# Reshaping a helical minibinder against the hydrogenase maturation protein HupD

Target, HupD from Actinomycetes: MSAAGPRPREGRTLVAGVGNIFLGDDGFGVEVVRRLDPANLPGEVDVADYGIRGLHLAFALLDGRYDTVILVDALPSDEPPGTLTVLRPEVGDAPTGDAAAVVDAHGMSPDVVLRLVRDLGGEIGQVVVVGCRPAVVADRMELSGAVRAAVDGAVDLIGDILRHPRLVGAGHGM

Starting binder, 64 residues: MKERRRKIKKKIYKLLRATMDDFSKEELEKAERILRRNNKSLSEVVDILFEILMEEYDEYLARQ

Co-folded model of the target and the binder:
Amino acid sequence: MSAAGPRPREGRTLVAGVGNIFLGDDGFGVEVVRRLDPANLPGEVDVADYGIRGLHLAFALLDGRYDTVILVDALPSDEPPGTLTVLRPEVGDAPTGDAAAVVDAHGMSPDVVLRLVRDLGGEIGQVVVVGCRPAVVADRMELSGAVRAAVDGAVDLIGDILRHPRLVGAGHGM
Amino acid sequence: MKERRRKIKKKIYKLLRATMDDFSKEELEKAERILRRNNKSLSEVVDILFEILMEEYDEYLARQ
Repeated sequence: MSAAGPRPREGRTLVAGVGNIFLGDDGFGVEVVRRLDPANLPGEVDVADYGIRGLHLAFALLDGRYDTVILVDALPSDEPPGTLTVLRPEVGDAPTGDAAAVVDAHGMSPDVVLRLVRDLGGEIGQVVVVGCRPAVVADRMELSGAVRAAVDGAVDLIGDILRHPRLVGAGHGM
Repeated sequence: MKERRRKIKKKIYKLLRATMDDFSKEELEKAERILRRNNKSLSEVVDILFEILMEEYDEYLARQ
């Protein structure tokens, strides 16, 4: 038996990059996760590039029993292109890119994936979306200047989310 | 209304077929084990996905 006794659990986290790298800024999430190294991240973290493979993501979530899922995705908004946003939605309230795309999509939006996982009996403790407002979603293989400039910020932001400090009596006098 | 539901169902089957073609044999077997552990079947995945997409589409129309 360990002399240290029970420790607080940090839980398992999945950082999942989603989007189509052939559609310009829709490749943002995939580019961000390609720059992450799990060995350099705090806690128990899996990092994966799911691209447009929504069912693969759904089964990973059903199997993984993650306490936190960080989805990295292009996120349309009224903000300037390249703006980073962190959302903590309830399952079923996760933002989708385009409602018409749900009907005509090549893949599944993150909202559909999360709802599918829930309805299949899966448990997800917390969902965090790290989004970047796209400038160009078109048939090209590279990020726009504004979105490319945001990638390093997104990597740092994910690290900060993972290092969320425990409060009250847990740390040094910070 | 019937025609629209039929079109959505066709799109769901196309999506599932394309995705399942990407699964290796091992991945498909794992997926089926995961579904059974949750007391679900592959046909239930189709039914649930259909309901989700119909709800999303109905909400989209209500906002037009």

The site on HupD is largely helical. One stretch presents Leu55, His56, Phe59, Leu62 and Asp63, another Val112, Arg115, Leu116, Asp119 and Leu120, with Val102, Val103 and Met108 nearby. The binder meets it with three helices.

Nothing here is measured: the structures are predicted, and each change is judged by how a model rates the interface. Each mutant is built on and compared with the reference, the best design so far.

## Leu53 to Phe and Glu56 to Gln

This mutant ranks level with the reference. In binder helix 3, Phe53 keeps the leucine's contact with target Val112 and trades Val102 for Val103. Gln56 gives up a salt bridge to target Arg115, but turns a like-charge approach to Asp111 into a hydrogen bond. Gains and losses may cancel, and neither swap is kept.

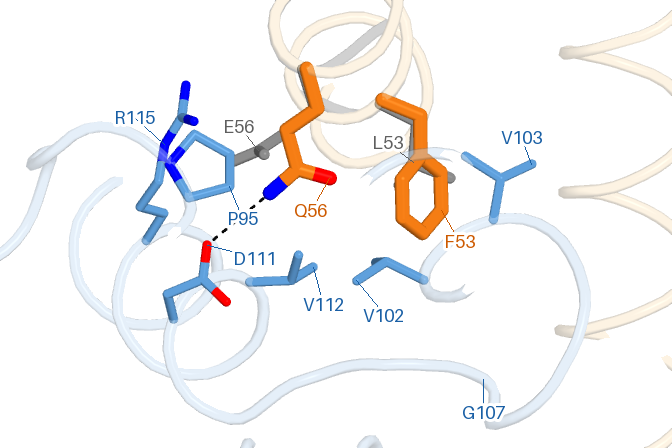
Leu53 to Phe and Glu56 to Gln near target Val102, Val103, Asp111, Val112 and Arg115, with old side chains gray, new ones orange and target residues blue. Throughout, dashed lines are the polar contacts of just the one model drawn; only those that persist from model to model count as bonds in the text.

## Leu35 to Glu

Computed binding goes down sharply. Leu35, in binder helix 2, rests against target Phe59 and Leu120, and with glutamate the model cannot place the binder reliably. The likely cause is the cost of burying a charge between nonpolar side chains.

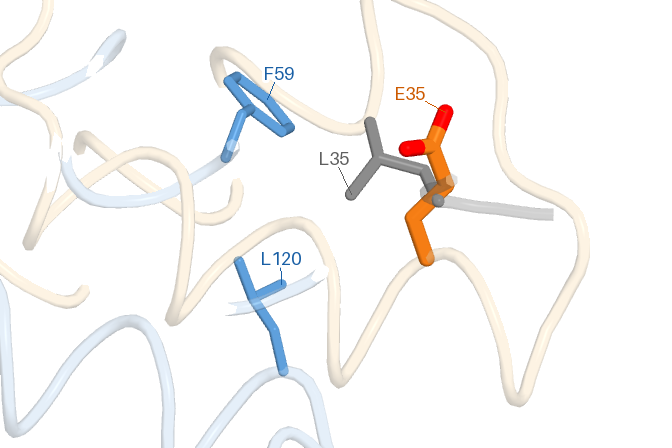
Leu35 to Glu beside target Phe59 and Leu120, with the mutant laid onto the reference pose.

## Glu27 to Leu

The calculation disfavors this swap. Both side chains only graze target His56 from helix 2, so the local contacts do not explain the drop. Farther away, binder Lys11 loses its hold on target Val103, and Leu15 leaves Met108.

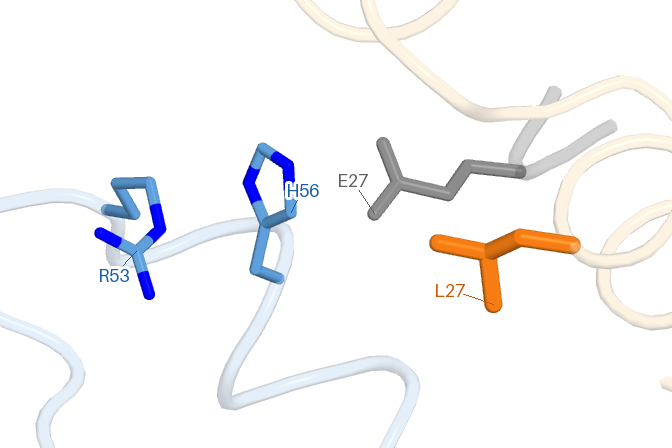
Glu27 to Leu near target Arg53 and His56.

## Glu56 to Asn

The modelled interaction is about unchanged. Asn56 replaces the salt bridge to target Arg115 with a hydrogen bond and touches Pro95 instead of Val102, so the charge here seems dispensable. Binder Lys11 again loses its hydrogen bond to target Val103, and Leu15 its Met108 contact, suggesting that neither is essential.

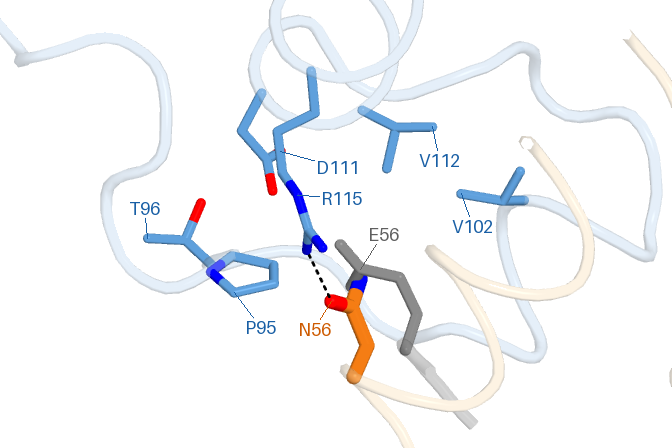
Glu56 to Asn among target Pro95, Val102, Asp111 and Arg115.

## Asp22 to Asn and Leu53 to Ala

Computed binding holds steady. Asn22, in helix 1, lets go of target His56, while Ala53 keeps Val102 but no longer reaches Val112. New hydrogen bonds from binder Glu56 to target Thr96 and Gly97 may compensate. The reference stays.

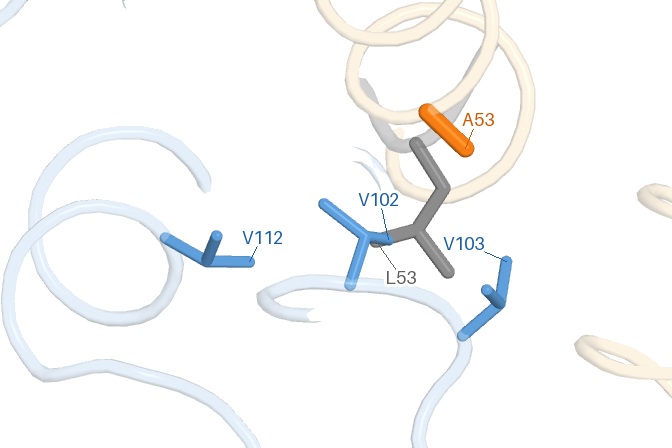
Leu53 to Ala facing target Val102, Val103 and Val112.

## Asp22 to Lys

This mutant ranks lower. Lys22 loses the aspartate's contact with target His56, but so does the tolerated asparagine. The difference may be the positive charge, placed in the neighborhood of target Arg53.

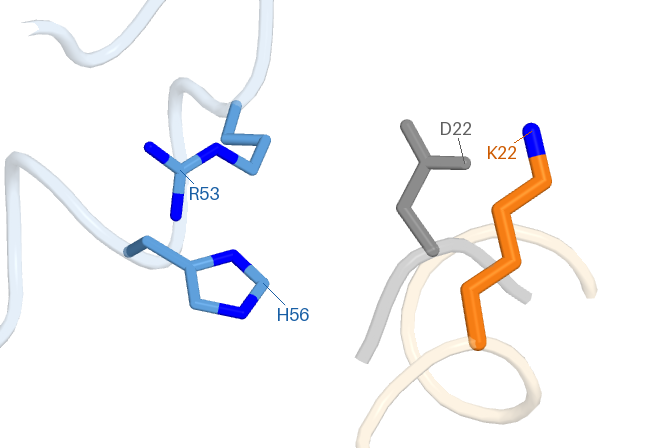
Asp22 to Lys near target Arg53 and His56.

## Val45 to Ile

The swap is predicted to diminish binding greatly. Val45, in helix 3, touches target Leu120; isoleucine keeps that contact and adds Phe59. More contact is therefore no guarantee of a better fit. The extra carbon may crowd a tight spot, though the contacts do not show this directly.

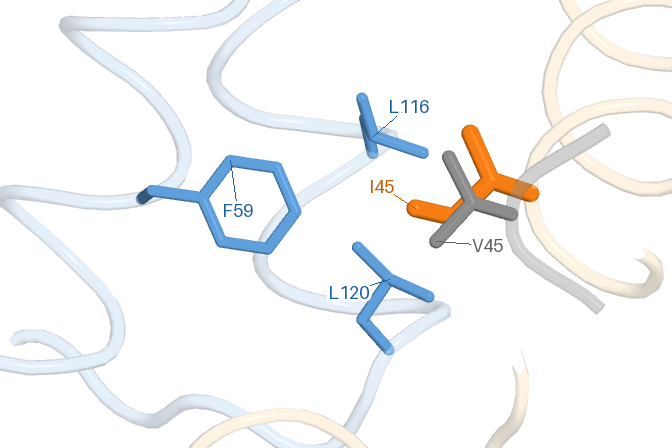
Val45 to Ile among target Phe59, Leu116 and Leu120.

## Leu49 to Ala

The calculation has no real preference. Leu49, in helix 3, touches target Met108, whereas alanine sits against Leu116. Binder Val45 now reaches target Phe59 and Met20 reaches Leu55, while Ile48 leaves Leu120. The interface rearranges without a net gain, and the reference stays.

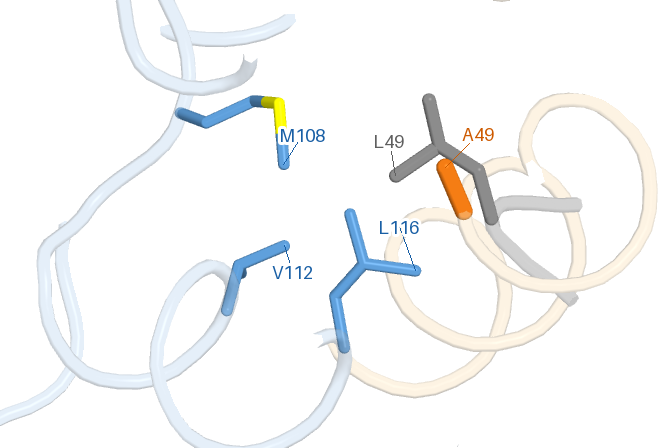
Leu49 to Ala near target Met108, Val112 and Leu116.

## Leu49 to Ala and Glu56 to Val

The modelled interaction gets stronger, and this mutant becomes the reference. Ala49 again meets target Leu116, with the same rearrangement around it. Val56 touches target Pro95, shedding both the Arg115 salt bridge and the like-charge approach to Asp111.

Since Ala49 alone is neutral, valine makes the difference, although it may depend on the alanine. Glutamine and asparagine also remove the charge without a gain, so a compact nonpolar side chain may be what suits this spot.

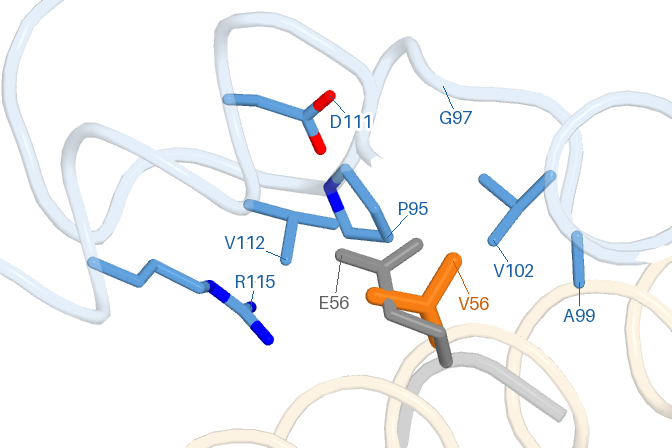
Glu56 to Val among target Pro95, Val102, Asp111 and Arg115.

## Lys11 to Arg and Lys40 to Arg

This pair leaves the ranking essentially as it is. Where Lys11 in helix 1 now just brushes target Val103, arginine lies against it, hydrogen-bonds to its backbone and forms a salt bridge with Asp104. In the binder loop, Arg40 keeps target Leu120 and adds a hydrogen bond to the Asp119 backbone. Competition from water may explain why these bonds earn nothing, and neither swap is retained.

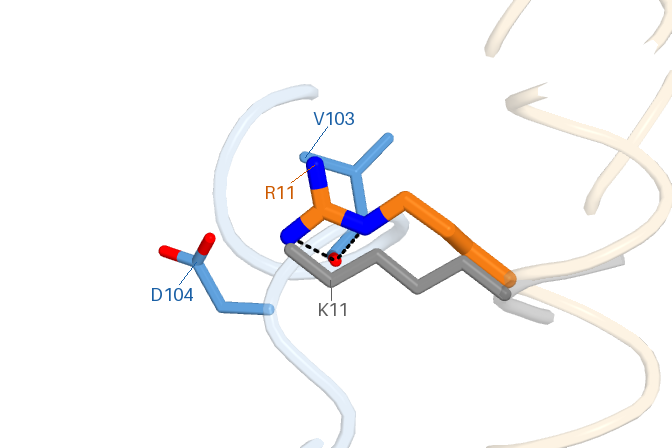
Lys11 to Arg beside target Val103 and Asp104.

## Ala31 to Met and Ile34 to His

The mutant ranks far lower. In helix 2, Met31 touches target Phe59 as alanine does, while the more polar His34 keeps Asp63 but loses Leu62. Binder Leu35 also leaves target Phe59, and Arg37 loses its salt bridge to Asp63. Added bulk at 31 or lost nonpolar contact at 34 could be responsible.

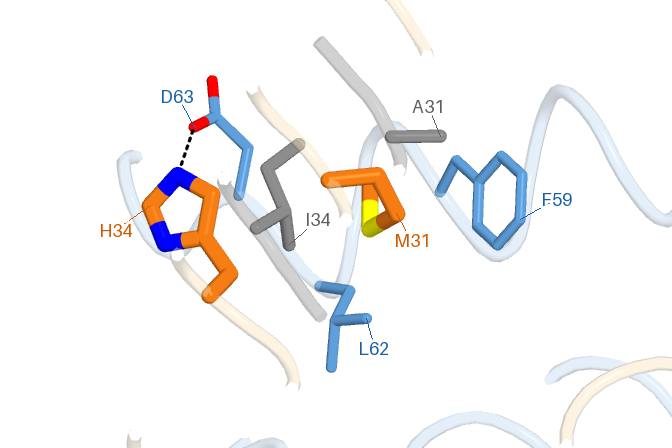
Ala31 to Met and Ile34 to His against target Phe59, Leu62 and Asp63.

## Ala31 to Ile and Asn38 to Ser

The calculation strongly disfavors this pair. Ile31 still meets target Phe59, while the shorter Ser38 gives up Gly121 and only skims Leu120. Once more, a larger residue at 31 coincides with binder Leu35 losing target Phe59. That hints at crowding, but the serine may share the blame.

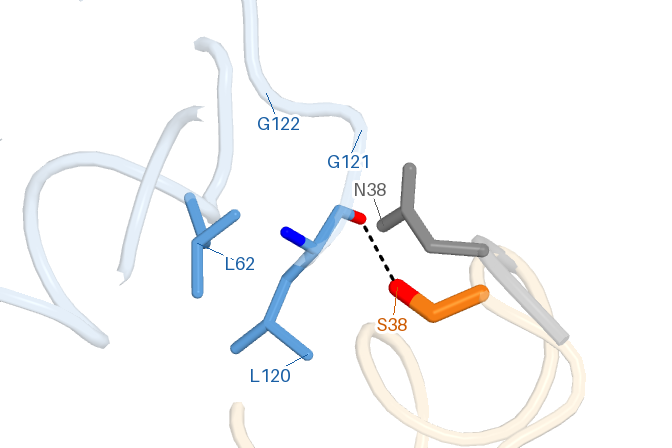
Asn38 to Ser near target Leu62, Leu120, Gly121 and Gly122.

## Glu59 to Trp and Arg63 to Tyr

Predicted binding hardly moves. Near the binder's C-terminus, Trp59 has less contact with target Pro95 than the glutamate, and Tyr63 loses the arginine's faint touch on it. These rings apparently find little surface to cover, and are not carried forward.

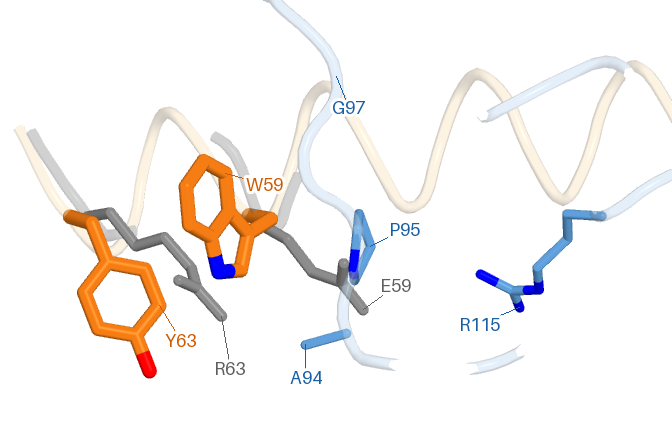
Glu59 to Trp and Arg63 to Tyr near target Ala94, Pro95, Gly97 and Arg115.

## Val45 to Phe and Ile48 to Asn

The modelled interaction gets much weaker. In the reference, Val45 contacts target Phe59 and Leu120, and Ile48 contacts Leu116 and Asp119; the mutant has no dependable placement. An oversized ring at 45 would fit the isoleucine result, but a polar amide at 48 could also disrupt this nonpolar patch.

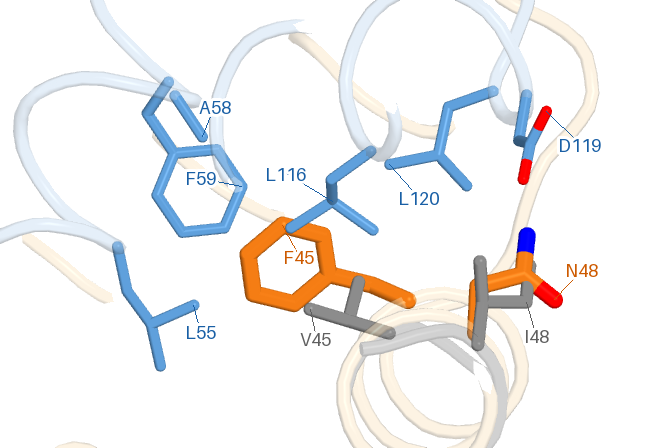
Val45 to Phe and Ile48 to Asn near target Phe59, Leu116, Asp119 and Leu120.

## Asn38 to Tyr

This swap is predicted to boost binding, and the mutant becomes the reference. From the end of helix 2, asparagine touches target Gly121. Tyrosine spreads across Leu62, Gly121 and Gly122 and hydrogen-bonds to the Leu62 backbone. Glycines leave the main chain exposed, which probably suits a flat ring with a polar tip. The gain comes even though binder Leu35 loses target Leu120.

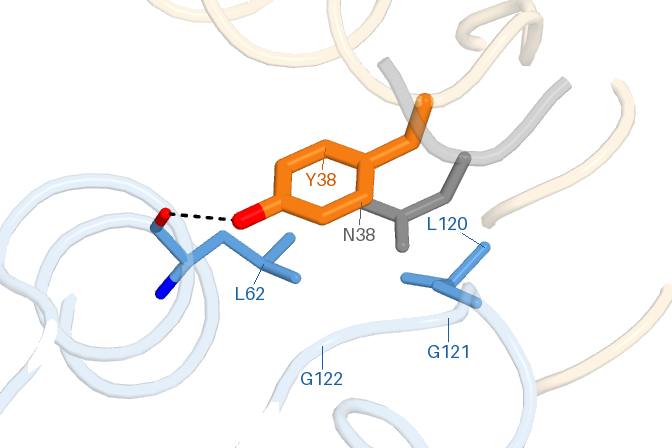
Asn38 to Tyr against target Leu62, Leu120, Gly121 and Gly122.

## Ile52 to Leu

The two designs rank about equally. In helix 3, leucine meets the same target residues as isoleucine: Val112, Arg115 and Leu116. Either branching pattern seems to fit, and Ile52 stays.

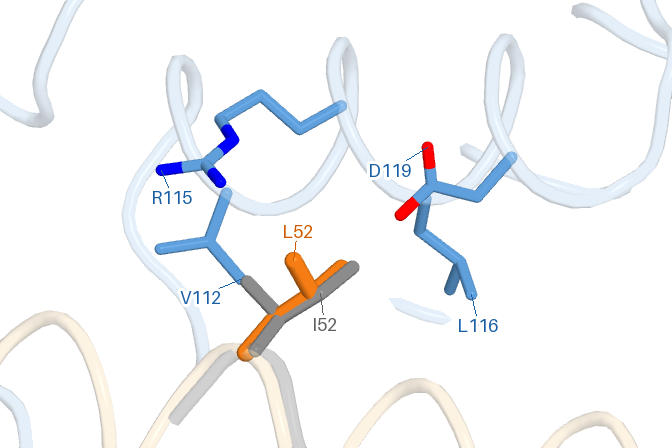
Ile52 to Leu against target Val112, Arg115 and Leu116.

## Phe23 to His and Ile52 to Tyr

Computed binding goes down steeply. His23, in a binder loop, keeps target Leu55, His56 and Phe59 and adds a hydrogen bond to His56. Tyr52 keeps Val112 and Arg115 but loses Leu116. Binder Val45, Ala49 and Val56 also lose target contacts, suggesting that tyrosine displaces helix 3, though a more polar ring at 23 may contribute.

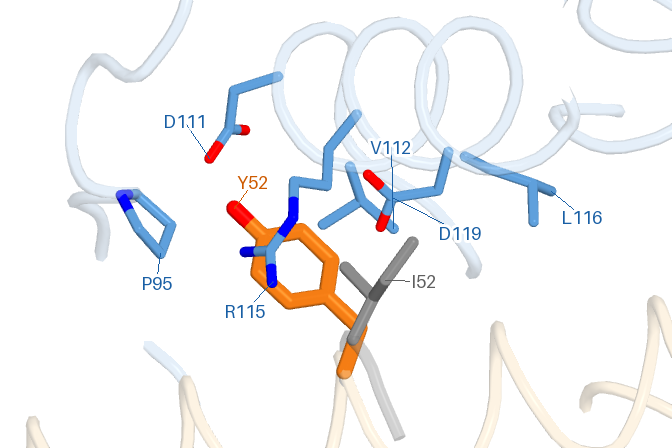
Ile52 to Tyr near target Val112, Arg115, Leu116 and Asp119.

## Ile52 to Leu and Tyr60 to Trp

The calculation is indifferent to this pair. Leu52 again preserves the isoleucine's contacts, and Trp60, late in helix 3, touches target Ala99 just as tyrosine does. The larger ring finds no new partner, and the reference stands.

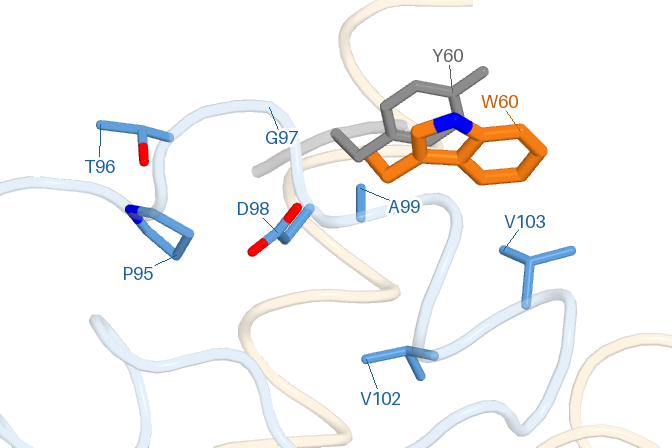
Tyr60 to Trp near target Pro95, Ala99, Val102 and Val103.

## Glu55 to Met

The modelled interaction stays much the same. Glu55, in helix 3, forms a salt bridge with target Arg115, which methionine only grazes. Binder Leu53 picks up target Met108 and Val56 picks up Pro95. Either these offset the loss or the bridge matters little, and Glu55 is kept.

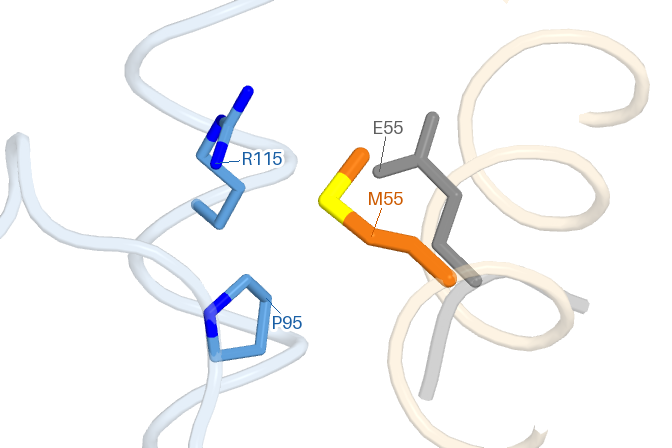
Glu55 to Met near target Pro95 and Arg115.

## The final design

The best design overall is the Asn38 to Tyr mutant, which also carries Leu49 to Ala and Glu56 to Val. It ranks far higher than the start, and its interface is predicted with confidence.

Final binder: MKERRRKIKKKIYKLLRATMDDFSKEELEKAERILRRYNKSLSEVVDIAFEILMEVYDEYLARQ

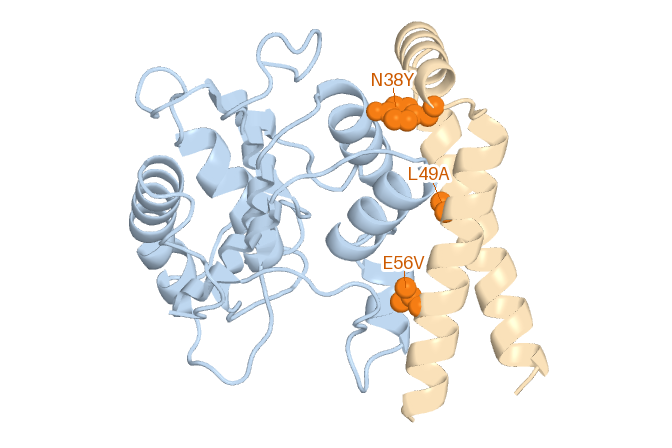
The final complex, with the target pale blue, the binder pale orange and side chains that differ from the start as orange spheres.

## What HupD wants from a binder

The predictions favor a closely fitted nonpolar core over target Phe59, Leu62, Leu116 and Leu120. The binder supplies it with a phenyl ring at 23, alanine at 31, valine at 45, leucine or isoleucine at 52, and aliphatic side chains at 34, 35 and 48. Beside that core, they favor tyrosine at 38, over the target's glycine loop, and valine at 56 together with alanine at 49.

The clearest things to avoid are a negative charge at binder position 35 and extra bulk at 45, followed by lysine at 22 and leucine at 27. Larger residues at 31, tyrosine at 52 and polar ones at 23, 34 or 48 are suspect, but appear only in paired swaps. Extra polar bonds at 11 and 40 and large rings near the C-terminus bring no predicted gain.